# Mutational analysis of a nanobody designed against a DUF3892 protein

The target was a DUF3892 domain-containing protein from Eubacteriales.

Target sequence: MIKREFDINDIAHIAKARRIKAHIDGSDTNTKTISLRAGEPVKILDYYEIEKYGYSYEAEYKKDGTSYIIRKHLSQSDLFSKADWELKINR

Starting nanobody, numbered sequentially along its chain: QGQLVESGGGLVQPGGSLRLSCADAGSTFSKHAMAWYRQAPGKERELVARIRRAGVAFYADFVKGRFTISRDNAKSTLYLQMNSLKPEDTAMYYCARIEITFDSEDIYWGQGTRVTVSA

The predicted pose of the binder on its target:
Amino acid sequence: MIKREFDINDIAHIAKARRIKAHIDGSDTNTKTISLRAGEPVKILDYYEIEKYGYSYEAEYKKDGTSYIIRKHLSQSDLFSKADWELKINR
Amino acid sequence: QGQLVESGGGLVQPGGSLRLSCADAGSTFSKHAMAWYRQAPGKERELVARIRRAGVAFYADFVKGRFTISRDNAKSTLYLQMNSLKPEDTAMYYCARIEITFDSEDIYWGQGTRVTVSA
Repeated sequence: MIKREFDINDIAHIAKARRIKAHIDGSDTNTKTISLRAGEPVKILDYYEIEKYGYSYEAEYKKDGTSYIIRKHLSQSDLFSKADWELKINR
Repeated sequence: QGQLVESGGGLVQPGGSLRLSCADAGSTFSKHAMAWYRQAPGKERELVARIRRAGVAFYADFVKGRFTISRDNAKSTLYLQMNSLKPEDTAMYYCARIEITFDSEDIYWGQGTRVTVSA
């Protein structure tokens, strides 16, 4: 049984720099590939259990007043908790 | 492979209201995002509203303020309250179950319920 690490409204931190498709303000059709740096904060909006594979998270990334909704490609290994991220940056 | 069954469509005068329902016979309703789409004759199918498992919704610009999407996970039922209906809202309305995978969103469609707005 795969344990879910994040709840709705948690702040998580992007573990590794990446480019990812996002939906501007949640629109189905207004999409953009955005660049995320390691450590960027995102707010967890929902999660979906992927049987046998763990969890996929839906998250909000805000930049310059724009809300970017990331619907997929965020697994638990793609994210650190605030505490774990803070431990990582002190090394 | 649960079947999505819409109901509540019909004929209504401009300014009127309708409440659409969508029953999901499958056992996994509460695990998925849900949506209403519509398709008018000669047009492409378009998103009306999308709702997350936790009930937070997104609305297309053309329906914001007039329609409310909601879900009852205990009853495996999705709703669309449509108020202040206009003739341009005339369309076939489809319930959709959105199943997230690792790299895609798979959409499972209902058969639709017709809404006609005319004097």

All structures and changes in binding described here were predicted by computation, and none was measured.

## 1. Binder positions 52 and 102

In the model, lysine in place of Arg52 and serine in place of Phe102 rendered the binder far less sticky toward the target. In the second binding loop (CDR2), Arg52 had formed a salt bridge with target Glu58, while Phe102, in CDR3, had rested against target Ile50 and Tyr53. The variant could not be placed reliably. Lysine's shorter reach or the loss of the aromatic ring may have been responsible.

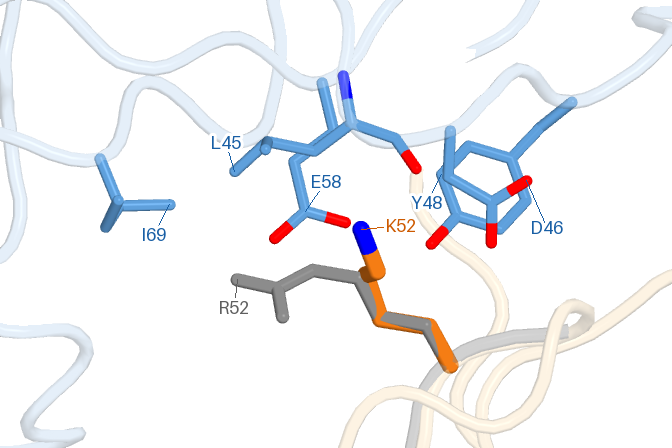
Lysine (orange) in place of Arg52 (gray), overlaid on the reference pose near target Leu45, Asp46 and Glu58 (blue). Dashes in these pictures mark polar contacts in a single prediction; the text follows the consensus of the predictions, so the two can differ.

## 2. Binder positions 54 and 58

Benchmarked against the reference, still the starting design, the variant with lysine in place of Ala54 and asparagine in place of Phe58 ranked lower for predicted binding. Within CDR2, Ala54 had grazed target Ile8 and Asp46, and Phe58 had covered the target loop from Asp25 to Ser27. No dependable complex emerged, leaving crowding by lysine and lost loop packing as possible causes.

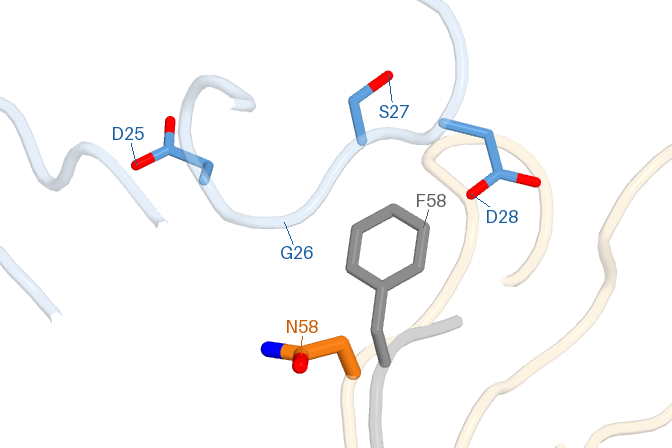
Asparagine in place of Phe58, beside target Asp25, Gly26 and Ser27.

## 3. Binder positions 50 and 105

Bearing threonine in place of Arg50 and arginine in place of Glu105, the binder was predicted to bind far less strongly. Both original residues had met target Arg71, Arg50 by packing against it despite their like charges and Glu105 through a salt bridge. The new arrangement was uncertain, but reversing the charge at position 105 plausibly outweighed any relief from removing Arg50.

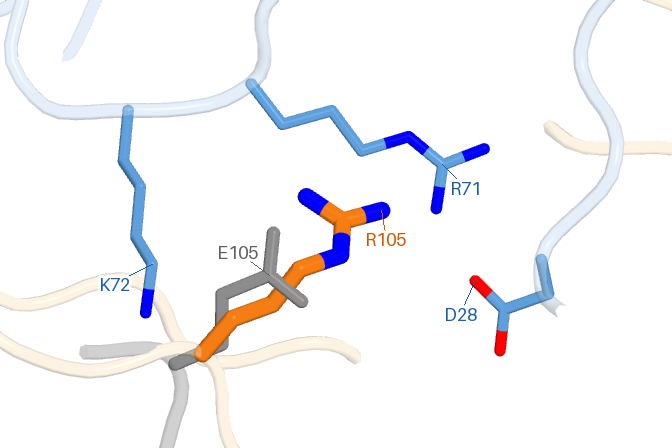
Arginine in place of Glu105, near target Asp28, Arg71 and Lys72.

## 4. Binder position 103

According to the calculations, glycine in place of Asp103 appeared to compromise binding. This CDR3 aspartate had only brushed target Lys72 and His73, and the variant had no trustworthy placement, so contacts explained little. Glycine may have loosened the loop or removed a useful negative charge.

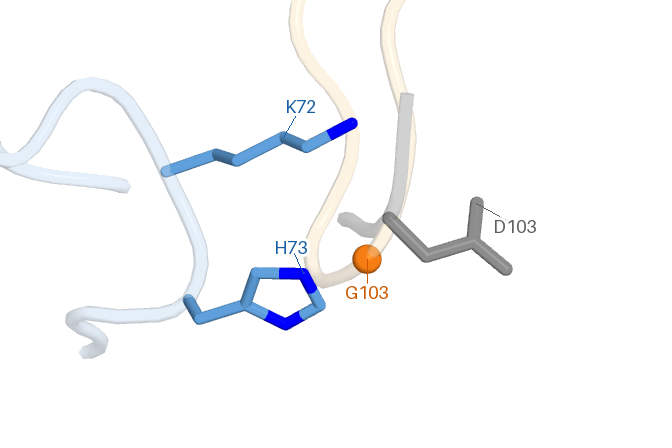
Glycine in place of Asp103, beside target Lys72 and His73.

## 5. Binder positions 54, 100 and 107

In silico, glycine in place of Ala54, valine in place of Ile100 and tyrosine in place of Ile107 were together expected to raise affinity. Gly54 gained a backbone hydrogen bond to target Asp46, perhaps because glycine permits conformations that alanine disfavors. Val100 preserved the packing against target Tyr48, and Tyr107 just reached target Asp28 and Arg71, where isoleucine had made no lasting contact. Their contributions could not be separated, and all three entered the new reference.

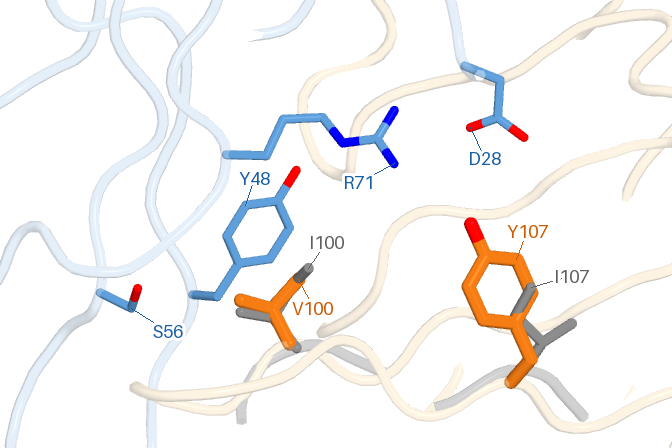
Valine in place of Ile100 and tyrosine in place of Ile107, with target Asp28, Tyr48 and Arg71.

## 6. Binder positions 58 and 101

As modelled, threonine in place of Phe58 and histidine in place of Thr101 left the binder less sticky toward the target. Thr58 traded the ring's packing for a faint contact with target Gly26, while His101, like threonine, merely skirted target Ile50, Ser56 and Lys72. Binder Glu105 gained packing against target Lys72, but Gly54 lost its bond to target Asp46, and the losses apparently prevailed.

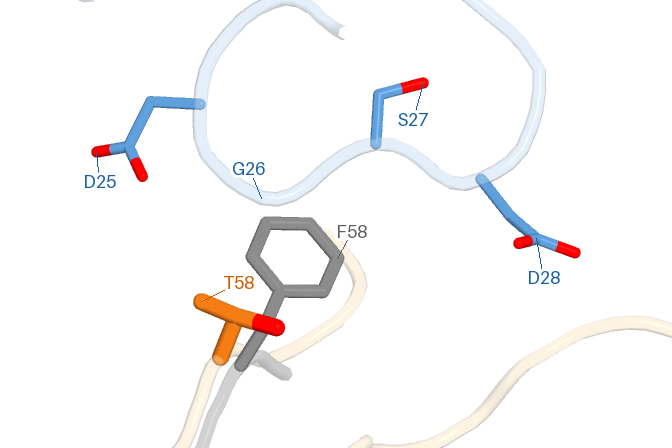
Threonine in place of Phe58, beside target Asp25, Gly26 and Ser27.

## 7. Binder positions 58 and 101

Compared with the reference, the variant with asparagine in place of Phe58 and glutamate in place of Thr101 ranked lower for predicted binding. Asn58 made no persistent contact, and Glu101 remained peripheral. Uncovering the target's Asp25 loop was the likelier cost, although binder Tyr37 gained packing against target Asp28.

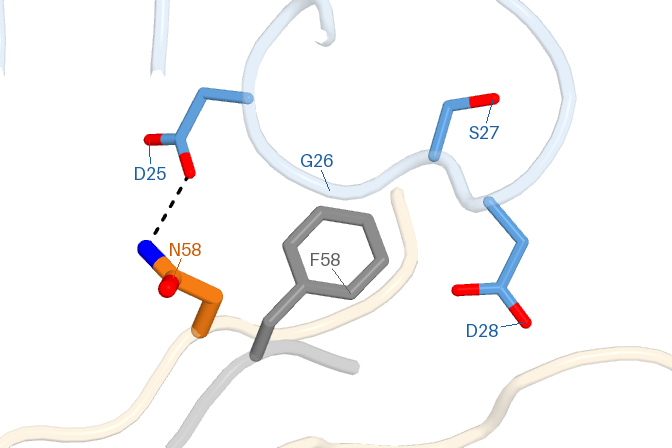
Asparagine in place of Phe58, with target residues Asp25 to Asp28.

## 8. Binder positions 102, 103 and 105

With threonine in place of Phe102, isoleucine in place of Asp103 and aspartate in place of Glu105, the binder was predicted to bind far more weakly. In the reference, Phe102 had hydrogen-bonded backbone to backbone with target His73, Asp103 had leaned on that histidine, and Glu105 had paired with target Arg71. No reliable complex was obtained. Two β-branched residues may have distorted CDR3, or the shorter aspartate may have missed its partner.

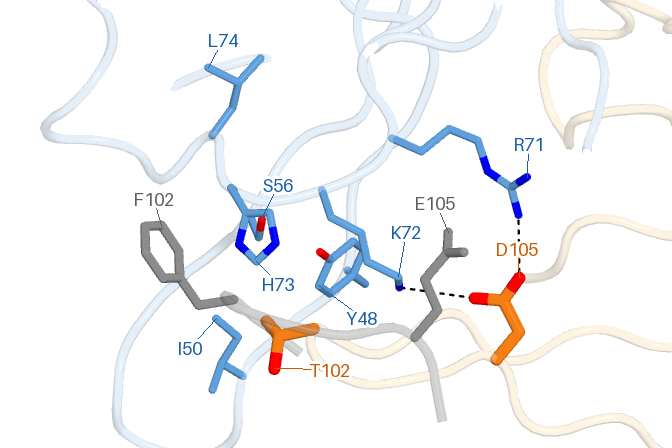
Threonine in place of Phe102 and aspartate in place of Glu105, near target Arg71, Lys72 and His73.

## 9. Binder positions 53 and 103

By the calculations, valine in place of Arg53 and serine in place of Asp103 appeared to compromise binding severely. Arg53 had lain along the target strand from Asp46 to Tyr48, forming a salt bridge with Asp46 and hydrogen bonds with Tyr47. Valine's side chain can supply neither. The variant's position was unresolved, however, and losing Asp103 beside target His73 may also have mattered.

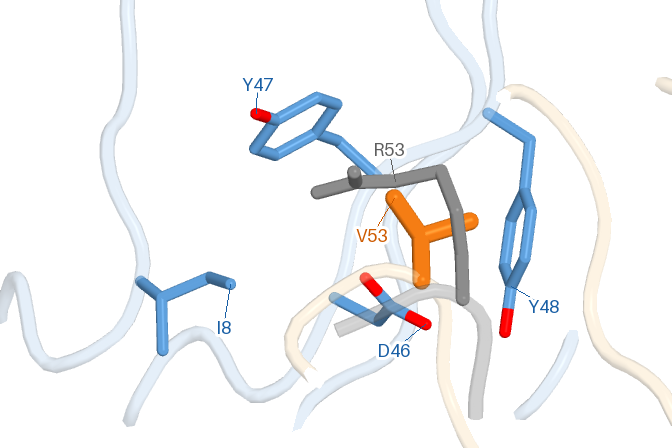
Valine in place of Arg53, beside target Asp46, Tyr47 and Tyr48.

## 10. Binder positions 52, 53 and 104

In silico, lysine in place of Arg52, glutamate in place of Arg53 and aspartate in place of Ser104 were expected to lower affinity sharply. The arginines had paired with target Glu58 and Asp46, whereas Ser104 had scarcely met target Lys72. Although no convincing structure resulted, Glu53 would presumably be repelled by the aspartate that had attracted arginine.

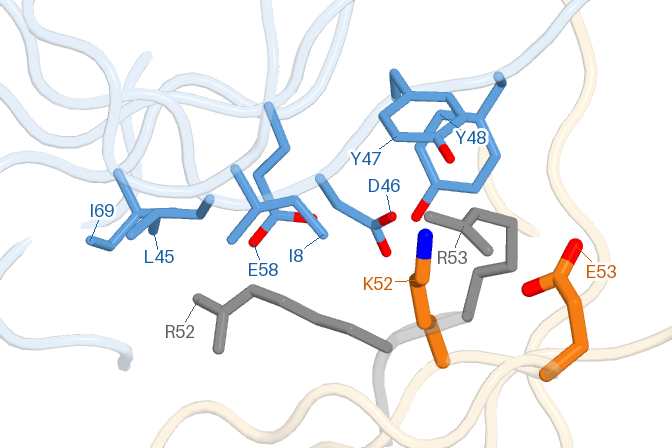
Lysine in place of Arg52 and glutamate in place of Arg53, near target Asp46, Tyr47 and Glu58.

## 11. Binder positions 53 and 104

In the model, glutamine in place of Arg53 and aspartate in place of Ser104 made the binder far less sticky toward the target. Arg52 was retained this time, yet the complex was again poorly defined. This suggested that a neutral hydrogen-bonding side chain could not replace arginine against target Asp46, although a penalty from Asp104 could not be excluded.

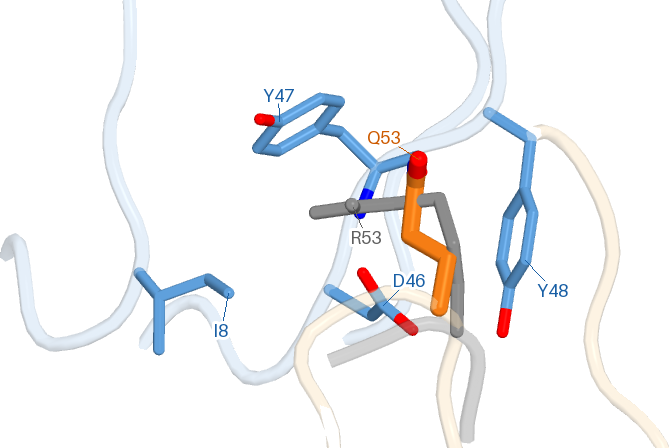
Glutamine in place of Arg53, beside target Asp46, Tyr47 and Tyr48.

## 12. Binder position 58

Benchmarked against the reference, the variant with tryptophan in place of Phe58 ranked about equally for predicted binding. The larger ring still lay against target Gly26 and Ser27, and exchanged packing against target Asp25 for a hydrogen bond to its backbone. Either aromatic residue seemed to suit this loop, and the reference kept phenylalanine.

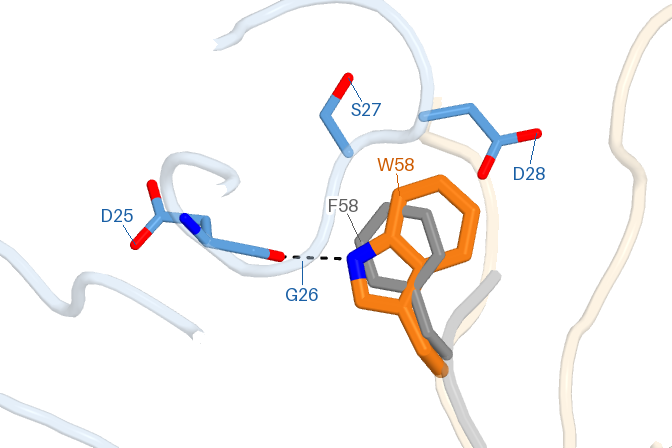
Tryptophan in place of Phe58, beside target Asp25, Gly26 and Ser27.

## 13. Binder positions 52, 100 and 103

Carrying glycine in place of Arg52, leucine in place of Val100 and asparagine in place of Asp103, the binder was predicted to bind far less strongly. Gly52 forfeited the salt bridge to target Glu58, and Asn103 lost a backbone hydrogen bond to target Lys72 and packing against His73. Binder Arg53 also lost its bond to the backbone of target Tyr47. New hydrophobic contacts, including Leu100 against target Ile50, apparently could not compensate.

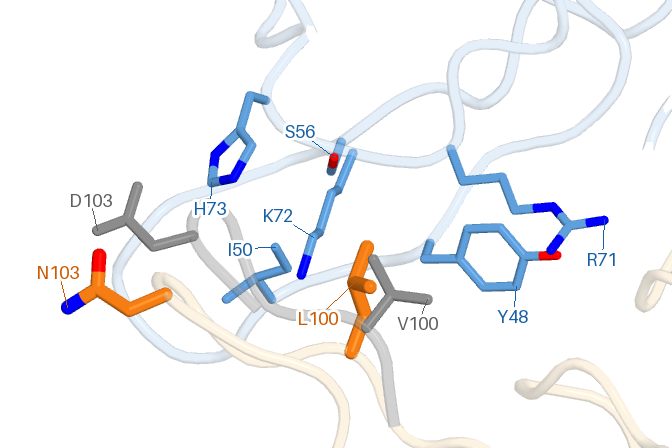
Leucine in place of Val100 and asparagine in place of Asp103, with target Tyr48, Ile50, Lys72 and His73.

## 14. Binder position 54

According to the calculations, asparagine in place of Gly54 appeared to weaken binding. The backbone hydrogen bond to target Asp46 disappeared, leaving a glancing contact with target Ile8. Binder Ala33 also lost its packing against target Tyr48, and Arg53 a hydrogen bond to target Tyr47. A side chain here probably disturbed the close fit of CDR2 along the strand.

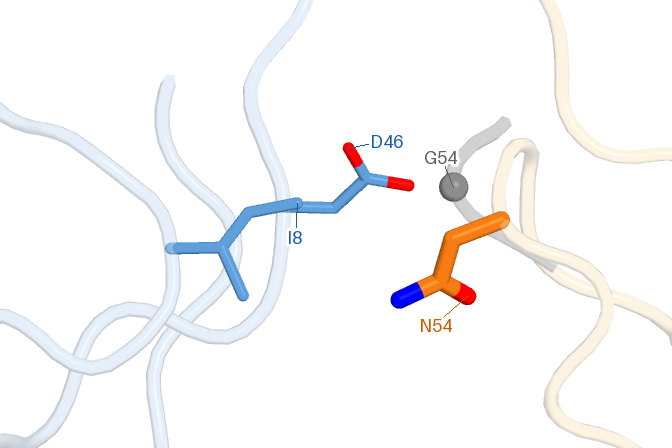
Asparagine in place of Gly54, near target Ile8 and Asp46.

## 15. Binder positions 58 and 102

In silico, serine in place of Phe58 and leucine in place of Phe102 were expected to raise affinity. Ser58 hydrogen-bonded to target Asp25, which neither threonine nor asparagine had done, so a well-placed polar bond may have substituted for aromatic packing. Leu102 retained the backbone bonds to target His73 and the packing against His73 and Ser75, while binder Tyr37 gained packing against target Asp28. Neither mutation was tested alone, and both passed into the reference.

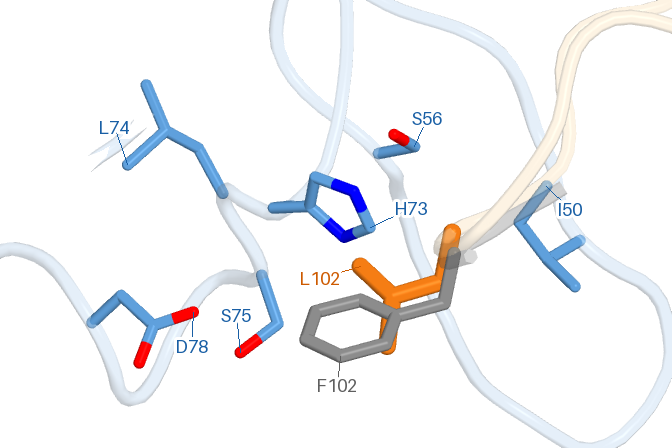
Leucine in place of Phe102, near target His73, Leu74 and Ser75.

## 16. Binder positions 52 and 101

As modelled, threonine in place of Arg52 and glycine in place of Thr101 rendered the binder far less sticky toward the target. The variant could not be positioned with confidence. Threonine, short and uncharged, could not reproduce the salt bridge to target Glu58, and glycine may have unsettled the backbone hydrogen bond that Thr101 by now made to target Ser56.

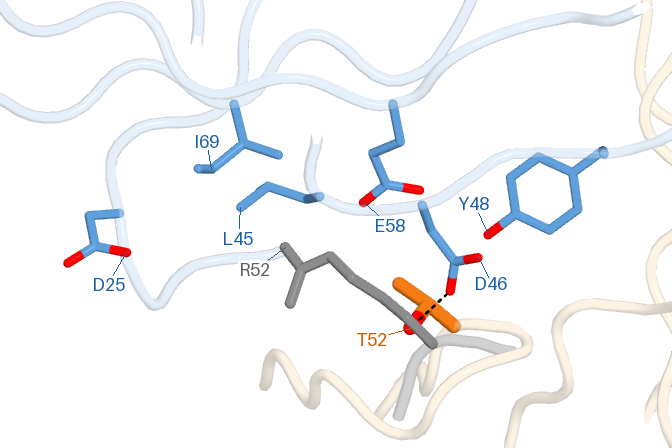
Threonine in place of Arg52, near target Leu45, Asp46 and Glu58.

## 17. Binder positions 28, 52 and 58

Set against the reference, the variant with leucine in place of Thr28, threonine in place of Arg52 and asparagine in place of Ser58 ranked far lower for predicted binding. Thr28, in CDR1, had made no regular contact, whereas Ser58 had bonded to target Asp25. The new geometry was uncertain, but the result fitted the large decline in every variant lacking Arg52.

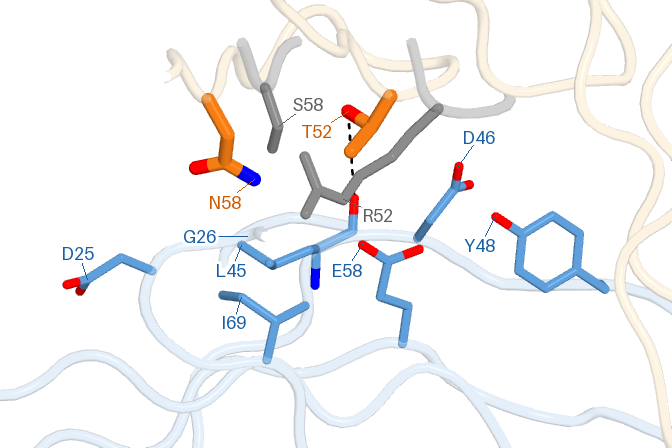
Threonine in place of Arg52 and asparagine in place of Ser58, near target Asp25, Asp46 and Glu58.

## 18. Binder positions 53, 103 and 105

Bearing tyrosine in place of Arg53, leucine in place of Asp103 and histidine in place of Glu105, the binder was predicted to bind much less strongly. The original residues had supplied salt bridges to target Asp46 and Arg71 and a hydrogen bond to target His73. No credible placement was found, plausibly because CDR2 and CDR3 lost charged anchors together.

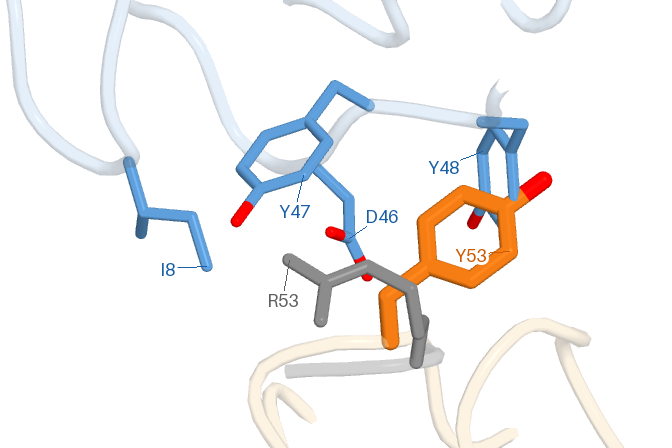
Tyrosine in place of Arg53, overlaid on the reference pose beside target Asp46, Tyr47 and Tyr48.

## 19. Binder position 56

By the calculations, serine in place of Val56 appeared to boost binding. Valine had made no sustained contact from this CDR2 position, and serine only grazed target Leu45, so the contacts did not explain the gain. The mutation was retained.

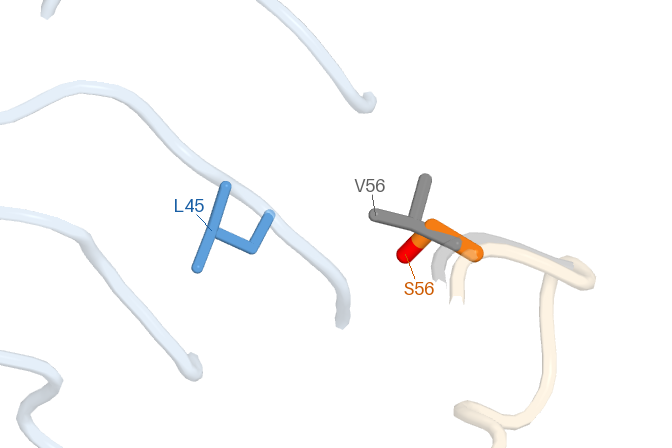
Serine in place of Val56, near target Leu45.

## Final design and target preferences

Variant 19 was the best overall and ranked far above the starting design for predicted binding, with a moderately confident interface. It differed from the start by Gly54, Ser56, Ser58, Val100, Leu102 and Tyr107.

Final sequence: QGQLVESGGGLVQPGGSLRLSCADAGSTFSKHAMAWYRQAPGKERELVARIRRGGSASYADFVKGRFTISRDNAKSTLYLQMNSLKPEDTAMYYCARIEVTLDSEDYYWGQGTRVTVSA

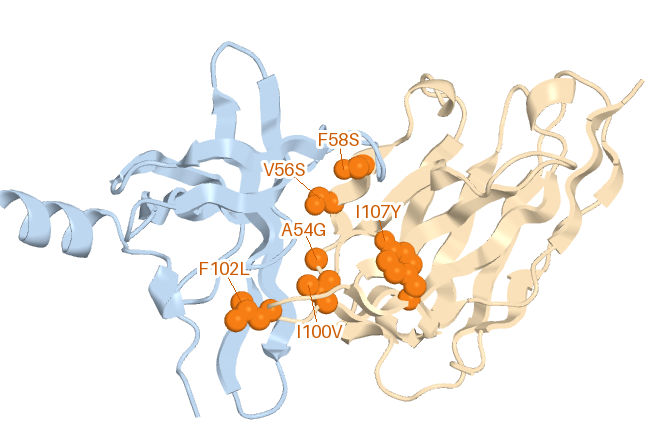
The final complex, with the target pale blue, the binder pale orange and side chains differing from the start as orange spheres.

The predictions favored a binder that met the target's acidic strand residues with long, positive side chains, Arg52 against target Glu58 and Arg53 against target Asp46, followed by glycine at position 54. In CDR3, they favored hydrophobic residues at positions 100 and 102, against target Tyr48 and the His73 loop, with Asp103 beside target His73 and Glu105 opposite target Arg71. Position 58 engaged the target's Asp25 loop through either an aromatic ring or a hydrogen-bonding serine, while the unmutated framework residues Tyr37 and Leu47 held target Asp28.

The predictions disfavored every variant that replaced Arg52, Arg53 or Glu105, or put threonine or asparagine at position 58, although those mutations always came with others. Asparagine at position 54 and glycine at position 103 each lowered predicted binding on its own.